# Side-chain preferences of a nanobody directed against janus-A

The nanobody covered a surface of the sex-regulated protein janus-A, from Pancrustacea, made up of an exposed strand edge, neighbouring loops and parts of the flanking helices. All structures were modelled rather than measured, so every effect on binding should be read as a prediction.

Target sequence: MNRLQLLSKGLRLIHKMSEEALAGVPLVHISPEGIFKYVMINVFDGGDASKAVIRGFADCTWHADIFEREEEVFKKLGLRAECPGGGRIEHNPEKKYLKVYGYSQGFGKADHAQTKRILATKYPDYTIEISDEGY

Starting nanobody: EVQLVESGGGVVQPGGSLRLSCAASGFSIYTGMAYWYRQAAGIERELIARINSNGYAKYVDSVKGRFTISRDNSENTMYLQMNSLRAEDTGLYYCAKLLPSNFGIIMLKIWGQGTLVTVSS

The predicted pose of the binder on its target:
């Protein structure tokens, strides 16, 4: 195998590893109950494809804390991440209810309709409400 | 067909202004994430500005206060107003857009062809 073939093979392997890593990133990872901040994250492999994922944790004070924590995980997987916006989620598992509302001062308001569609992949039996109002 | 077409590039003196346009076809420029990148000779494309569906814009430090991203829904066009231009702003300017696939779970970034901005010193 000549040098050009080795370089081309190496680039294809790196890109394939990124694609497989991106496929394994969970669409939804949120606190199991309560009211907490959330961010939408666009996660990119080495190309032009990305996955939109939802992250929200009750133990994070700021939207930036959520994004930075997840960005570090994605970097270790060879993935890049951007935050198009955030808000809040109310998660009531006893009522099978989610509410998506608010905005992030630092990142702006996420597309809550997109968030609802993504949440429905993990919570297909829930009532998921969105609101353009609130904090 | 899905397409982005940049225009408005040209030659300008330092301190001057230019307004770039990014016309979208086959989808709305107003939904989702949209971007401006630039590429100087011999360097990778650099993200310089982005805007989300709610109009929240973010800029790299080197252009903050000088560049403004905006959109016009009636013309399906995104703009980059560039003021106080410097020699280091010379480069090929691209717009880009994330388009939804698979019900918005997978997103694909598409690119325009670029428009050249030259700031002569």
């Amino acid at each position: 195998m000549n040098r050009l073939q080795l370089l081309s093979k190496g680039l294809r392997l790196i890109h394939k590893m990124s694609e497989e890593a991106l496929a394994g990133v969970p669409l939804v990872h949120i606190s199991p109950e309560g009211i907490f901040k959330y961010v939408m994250i666009n996660v990119f492999d080495g190309g032009d494809a990305s996955k939109a994922v939802i992250r929200g944790f009750a133990d994070c004070t700021w939207h930036a804390d959520i994004f930075e924590r997840e960005e570090e995980v994605f970097k270790k997987l060879g993935l890049r991440a951007e935050c198009p916006g955030g808000g809040r989620i109310e998660h009531n598992p006893e009522k099978k209810y989610l509410k998506v509302y608010g905005y992030s001062q630092g990142f702006g308001k996420a597309d809550h309709a997109q968030t609802k569609r993504i949440l429905a992949t993990k919570y297909p039996d829930y009532t998921i409400e969105i609101s353009d109002e609130g904090y | 067909e899905v397409q982005l077409v940049e225009s408005g590039g040209g030659v300008v003196q330092p301190g001057g202004s230019l307004r770039l346009s990014c016309a979208a076809s086959g989808f709305s420029i107003y939904t989702g994430m949209a971007y401006w990148y630039r590429q100087a000779a011999g360097i990778e494309r650099e993200l310089i500005a982005r805007i989300n569906s709610n109009g929240y814009a973010k800029y790299v430090d080197s252009v903050k206060g000088r560049f403004t991203i905006s959109r016009d829904n009636s013309e399906n066009t995104m703009y980059l107003q560039m003021n106080s231009l410097r020699a280091e702003d010379t480069g090929l300017y691209y717009c880009a857009k994330l388009l939804p696939s698979n019900f918005g779970i997978i997103m694909l970034k598409i690119w325009g062809q670029g428009t050249l901005v030259t700031v002569s010193s």

Residues were numbered sequentially along each chain, without an antibody numbering scheme. At the start, the binder's CDR3 loop paired its backbone at I105, M107 and K109 with that of target A52, S50 and D48. CDR1 lay against target E82 and P84, while CDR2 reached the loop carrying target G108 and K109. Each step was compared with the working design, the best variant up to that point.

1. The first step combined M107H and K109Y in CDR3, where the methionine had paired with target S50 and the lysine had paired with and leaned on target D48. Computed binding went down sharply, and the starting design was retained. No reliable pose emerged. Two ring-bearing side chains may have fitted poorly along the strand edge, although their effects could not be separated.

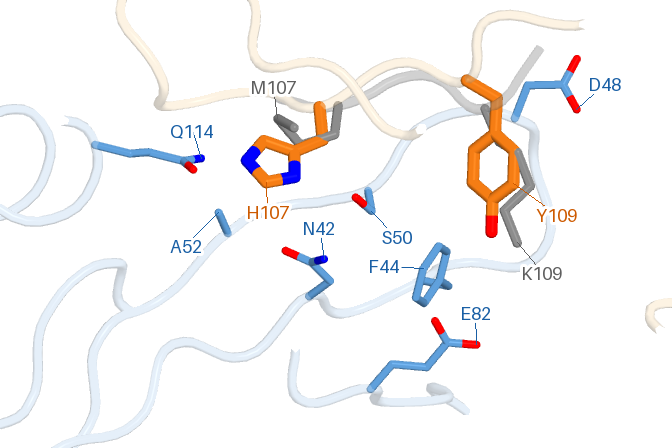
M107H and K109Y near target D48 and S50, with old side chains gray, new ones orange and target residues blue. Dashes in these pictures mark polar contacts in a single prediction; the description keeps to bonds found in a majority of the models.

2. K58Y in CDR2 accompanied S101L and F103G in CDR3. Binder K58 and F103 had only grazed target F107 and R117, respectively, and S101 had no lasting contact. Predicted affinity rose greatly, and all three mutations were kept. L101 packed against target G10 and the G103 backbone hydrogen-bonded to target R117, while Y58 found no steady partner. Binder V2 also gained contacts with target M1 and L6, and binder L99 with L6, although binder L108 left target A49. Trading a bulky ring for flexible glycine may have helped CDR3 settle against the helices, but no mutation was tested alone.

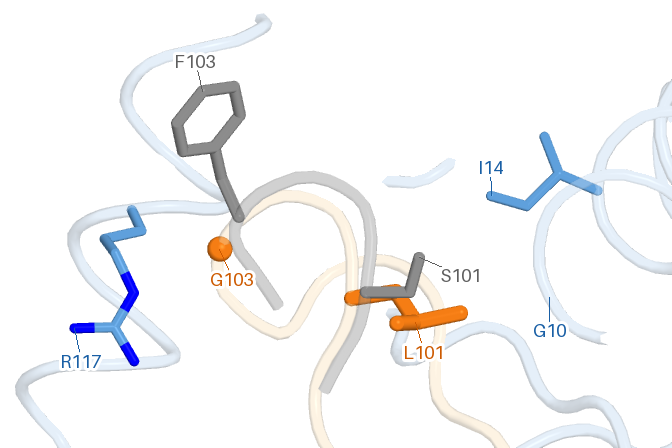
F103G and S101L near target G10, I14 and R117, with the old binder laid onto the new pose.

3. Y30S changed a CDR1 residue with no regular target contact, and N54R replaced a CDR2 asparagine that had touched target K109 and hydrogen-bonded to its backbone. The variant scored above the working design and replaced it. S30 remained unengaged, whereas R54 still packed on target K109 and formed a salt bridge with target D132. That bridge plausibly outweighed repulsion from the lysine, though Y30S may also have contributed.

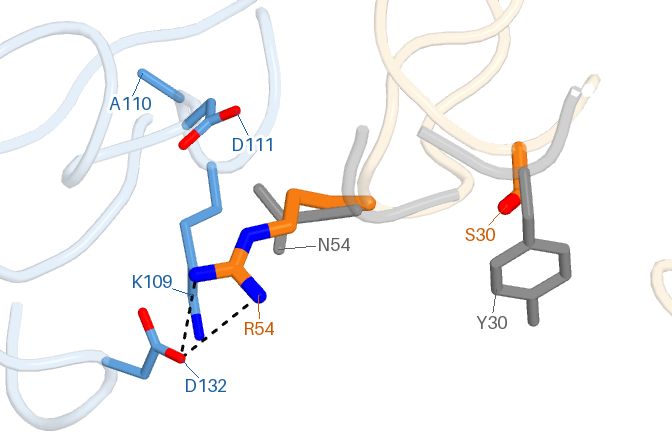
N54R and Y30S, shown with target K109, A110, D111 and D132.

4. Next came I106Q and K109Y. The isoleucine had rested among target I14, M17 and K51, and the lysine had lain across target F44 and D48, near R80. Predicted affinity was far lower, and neither mutation was kept. The binder could not be placed with confidence. Polar glutamine probably suited the largely hydrophobic patch poorly, and suspicion also fell on K109Y, now part of two large losses.

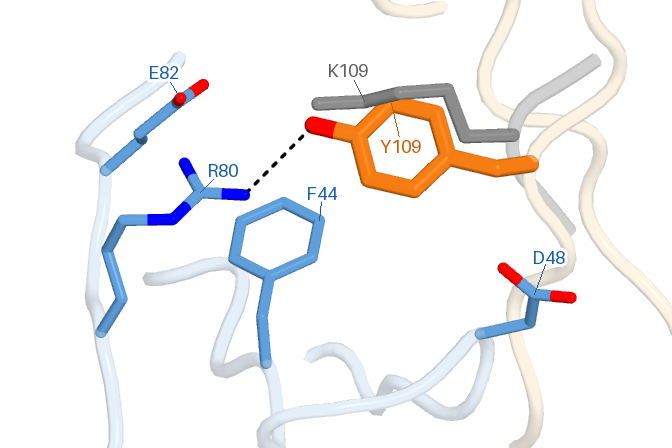
K109Y beside target F44, D48, R80 and E82.

5. S53R altered a CDR2 serine that had brushed target D111, and G104Q a CDR3 glycine whose backbone had hydrogen-bonded to target Q114. Predicted affinity fell steeply, leaving the working design in place. Yet R53 made a salt bridge with D111, and Q104 kept the backbone bond while packing on Q114. Elsewhere, binder Y56 and L99 lost their packing on target G106 and L6, suggesting that the larger side chains shifted the binder at a cost exceeding the local gains.

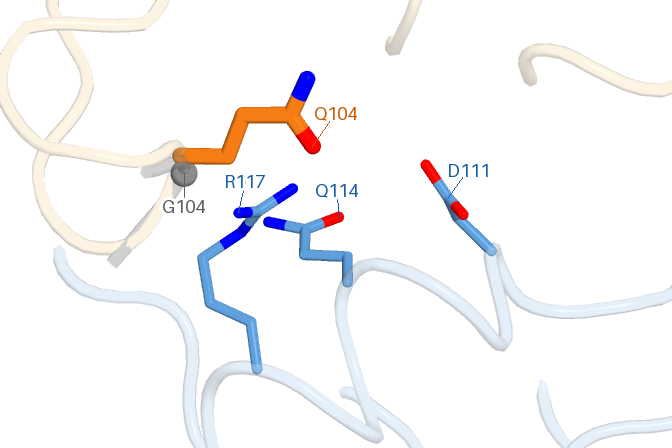
G104Q with target D111, Q114 and R117.

6. This step joined Y56F, L98Y and I105V. Y56 in CDR2 had covered target G106, F107 and G108 and hydrogen-bonded to the backbone of target Q105; in CDR3, L98 had packed on target F44 and I105 on target L27. The variant scored far below the working design and was dropped. Without a dependable pose, crowding by the tyrosine and looser packing by the shorter valine remained only possibilities.

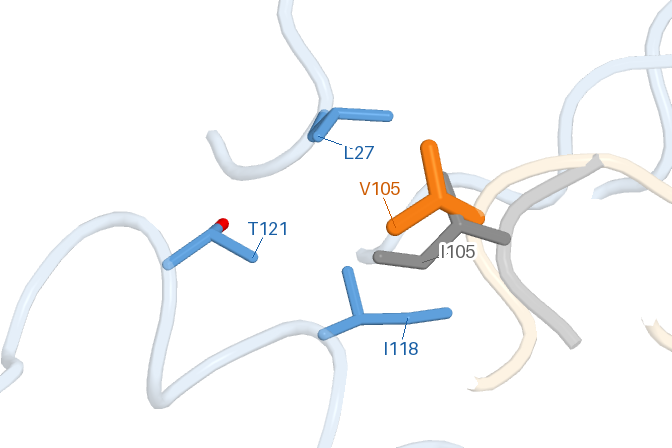
I105V near target L27, I118 and T121.

7. L98Q and M107T put polar groups where leucine had touched target F44 and methionine had touched target N42 and A52. Computed binding went down, and the pair was set aside. Q98 hydrogen-bonded to target N42 and E82, and T107 added a hydrogen bond to its backbone pairing with target S50. However, neither Q98 nor binder K109 now packed on F44. The new bonds, which compete with water, may not have repaid that lost hydrophobic cover.

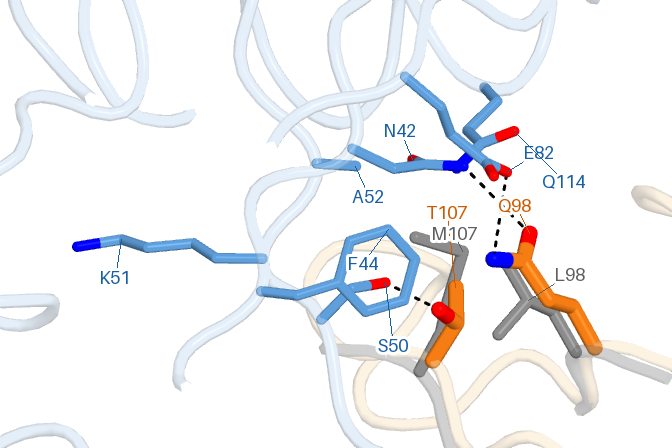
M107T and L98Q among target N42, F44, S50 and E82.

8. Y56R replaced the ring lying over target G106 to G108, and I106P the side chain against target I14, M17 and K51. A large fall in predicted affinity followed, so both were discarded. The binding mode was uncertain. Proline lacks an amide hydrogen and could have distorted the paired CDR3 strand, while arginine may have been a poor substitute for a ring on a glycine-rich loop.

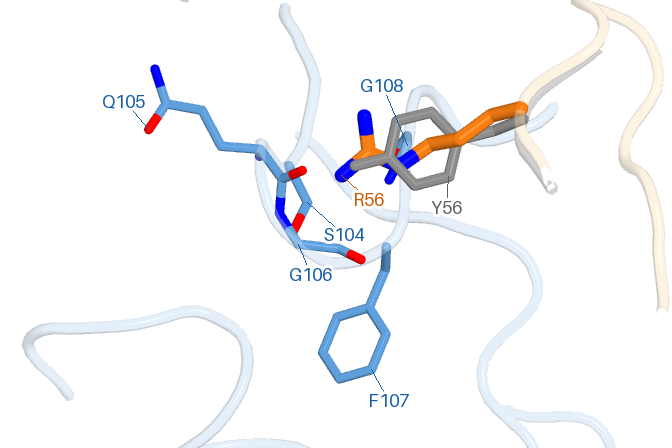
Y56R near target S104 to G108, with the variant laid onto the earlier design's pose.

9. L98I reshaped the side chain on target F44, while G104Y added a ring where glycine had bonded to target Q114. Predicted affinity was much lower, and the working design stood. No convincing complex was obtained. Together with step 5, this suggested little room for a side chain at binder position 104, although L98I could have shared the blame.

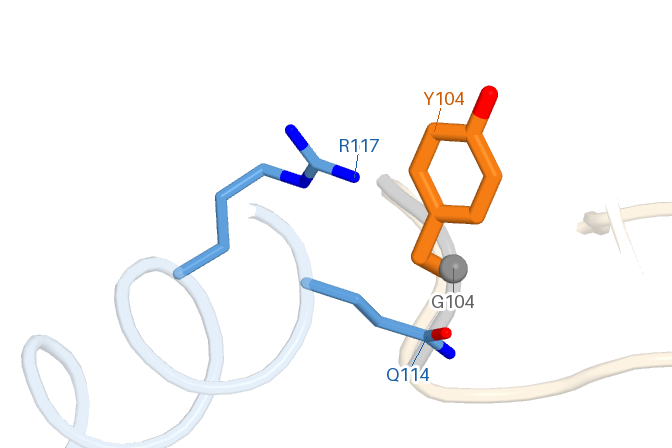
G104Y beside target Q114 and R117.

10. L99Y and M107S changed CDR3 residues that had packed, respectively, on target L6 and on target N42 and A52. Computed binding went up, and both entered the working design. S107 preserved the backbone pairing with target S50, but Y99 had no stable contact, and binder L108 lost its packing on target L13. These contacts did not explain the gain, though they showed that the pairing did not require methionine.

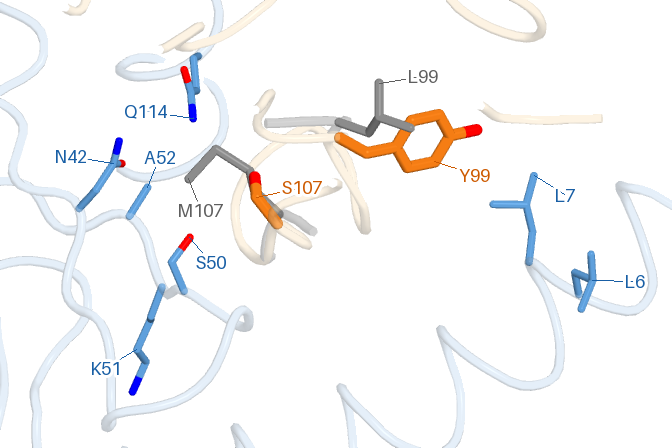
M107S and L99Y with target L6, N42, S50 and A52.

11. S107H was tried with K109S. The serine had paired with target S50, and the lysine had paired with target D48 while packing on it and on target F44. This variant scored far below the working design and was not retained. Both pairings survived, and S109 made a further hydrogen bond to the D48 backbone, but it did not reach F44. Loss of the lysine's long aliphatic stem was one plausible cause; histidine at 107, also present in step 1, was another.

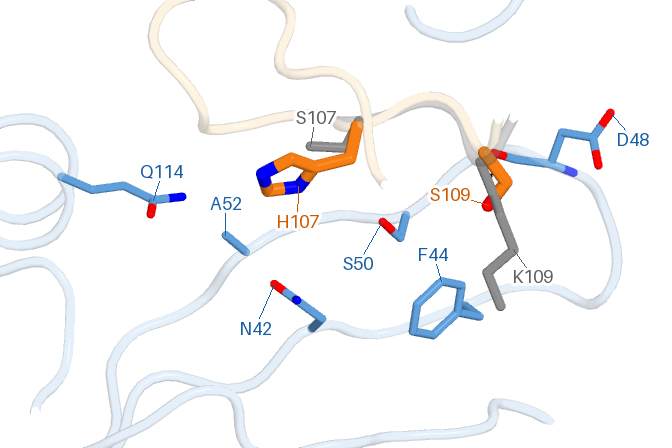
S107H and K109S near target F44, D48 and S50.

12. S53Y, L101R and L108I were made together. S53 had lightly touched target D111, L101 by now had no persistent contact, and L108 had rested on target D48. Predicted affinity fell, and none was adopted. Y53 packed on target A110 and D111 and bonded to the A110 backbone, R101 stayed free, and I108 remained on D48. Binder G26 and Y56 lost hydrogen bonds to target R3 and Q105, and binder I106 came off target K51, perhaps because the binder moved to accommodate the new side chains.

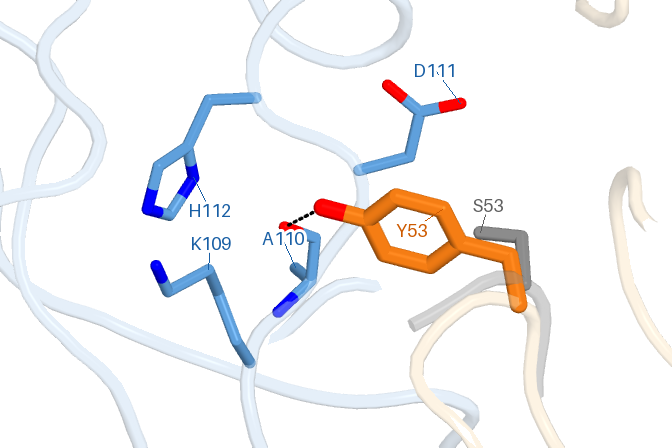
S53Y beside target K109, A110, D111 and H112.

13. M33K, Y56N and Y99F spanned all three CDRs. M33 had packed on target P84, Y56 had engaged target Q105 to G108, and Y99 had lacked a steady partner. Computed binding went down markedly, and the working design was unchanged. With no trustworthy pose, the cause could only be inferred: a charge beside the nonpolar proline, loss of the ring at 56, or both.

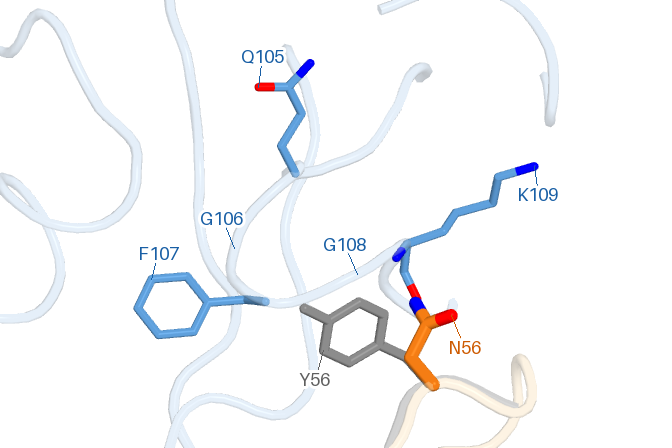
Y56N near target Q105 to K109, with the variant laid onto the earlier design's pose.

14. Y56F removed the hydroxyl that had bonded to the backbone of target Q105 and G106, and Y99R replaced the unengaged CDR3 tyrosine. Predicted affinity was about the same, so the working design was kept. F56 still covered target G106 to G108, and R99 found no regular partner. The ring therefore seemed to matter more than its hydroxyl, making L98Y or I105V the likelier source of the loss in step 6.

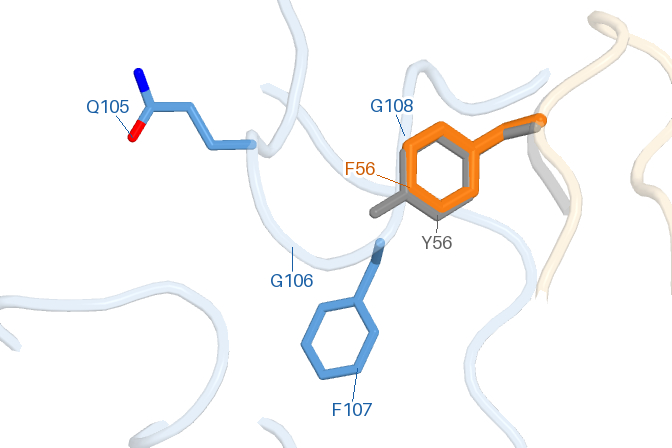
Y56F with target Q105, G106, F107 and G108.

15. S53H and I106L changed the serine at the edge of target D111 and the isoleucine against target I14 and K51. The variant scored roughly level with the working design and was not carried forward. H53 packed on target A110 and D111, and L106 retained the isoleucine's partners, suggesting that a similar aliphatic side chain could serve there.

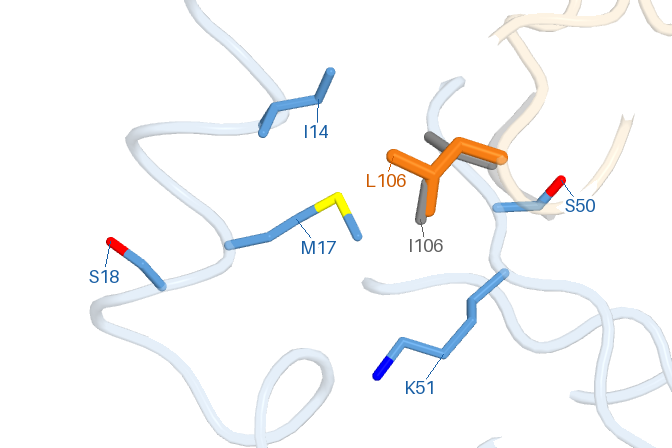
I106L among target I14, M17 and K51.

The best design overall came from step 10. It carried Y30S, N54R, K58Y, L99Y, S101L, F103G and M107S, and its predicted affinity was far higher than that of the start, with a confidently modelled interface.

Final nanobody: EVQLVESGGGVVQPGGSLRLSCAASGFSISTGMAYWYRQAAGIERELIARINSRGYAYYVDSVKGRFTISRDNSENTMYLQMNSLRAEDTGLYYCAKLYPLNGGIISLKIWGQGTLVTVSS

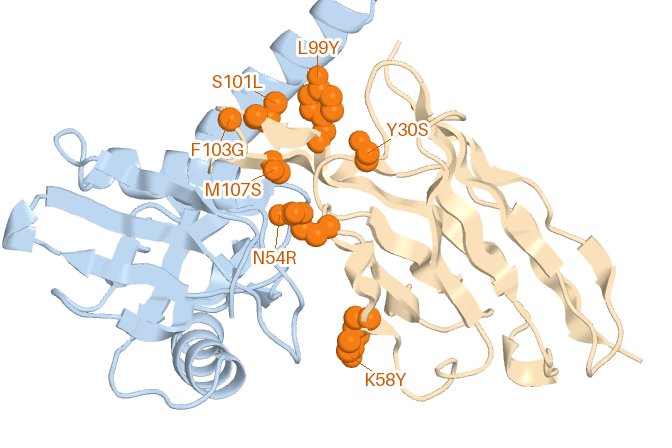
The final complex, with the target pale blue, the binder pale orange and side chains that differ from the start as orange spheres.

Overall, the predictions favored a CDR3 whose positions 105, 107 and 109 paired with the backbone of target A52, S50 and D48. Around that strand they favored leucine at 98 and lysine at 109 over target F44, isoleucine at 105 against target L27, isoleucine or leucine at 106, a small serine at 107, and glycines at 103 and 104. In CDR2 they favored an aromatic ring at 56 and an arginine at 54 within reach of target D132, while binder M33 and Y35 held target P84 and E82. Variants with bulk at 104, polar replacements for hydrophobic anchors, or no ring at 56 were predicted to bind less well, in some cases despite new hydrogen bonds or a salt bridge. Because mutations always came in groups, each preference at a single position remained an inference.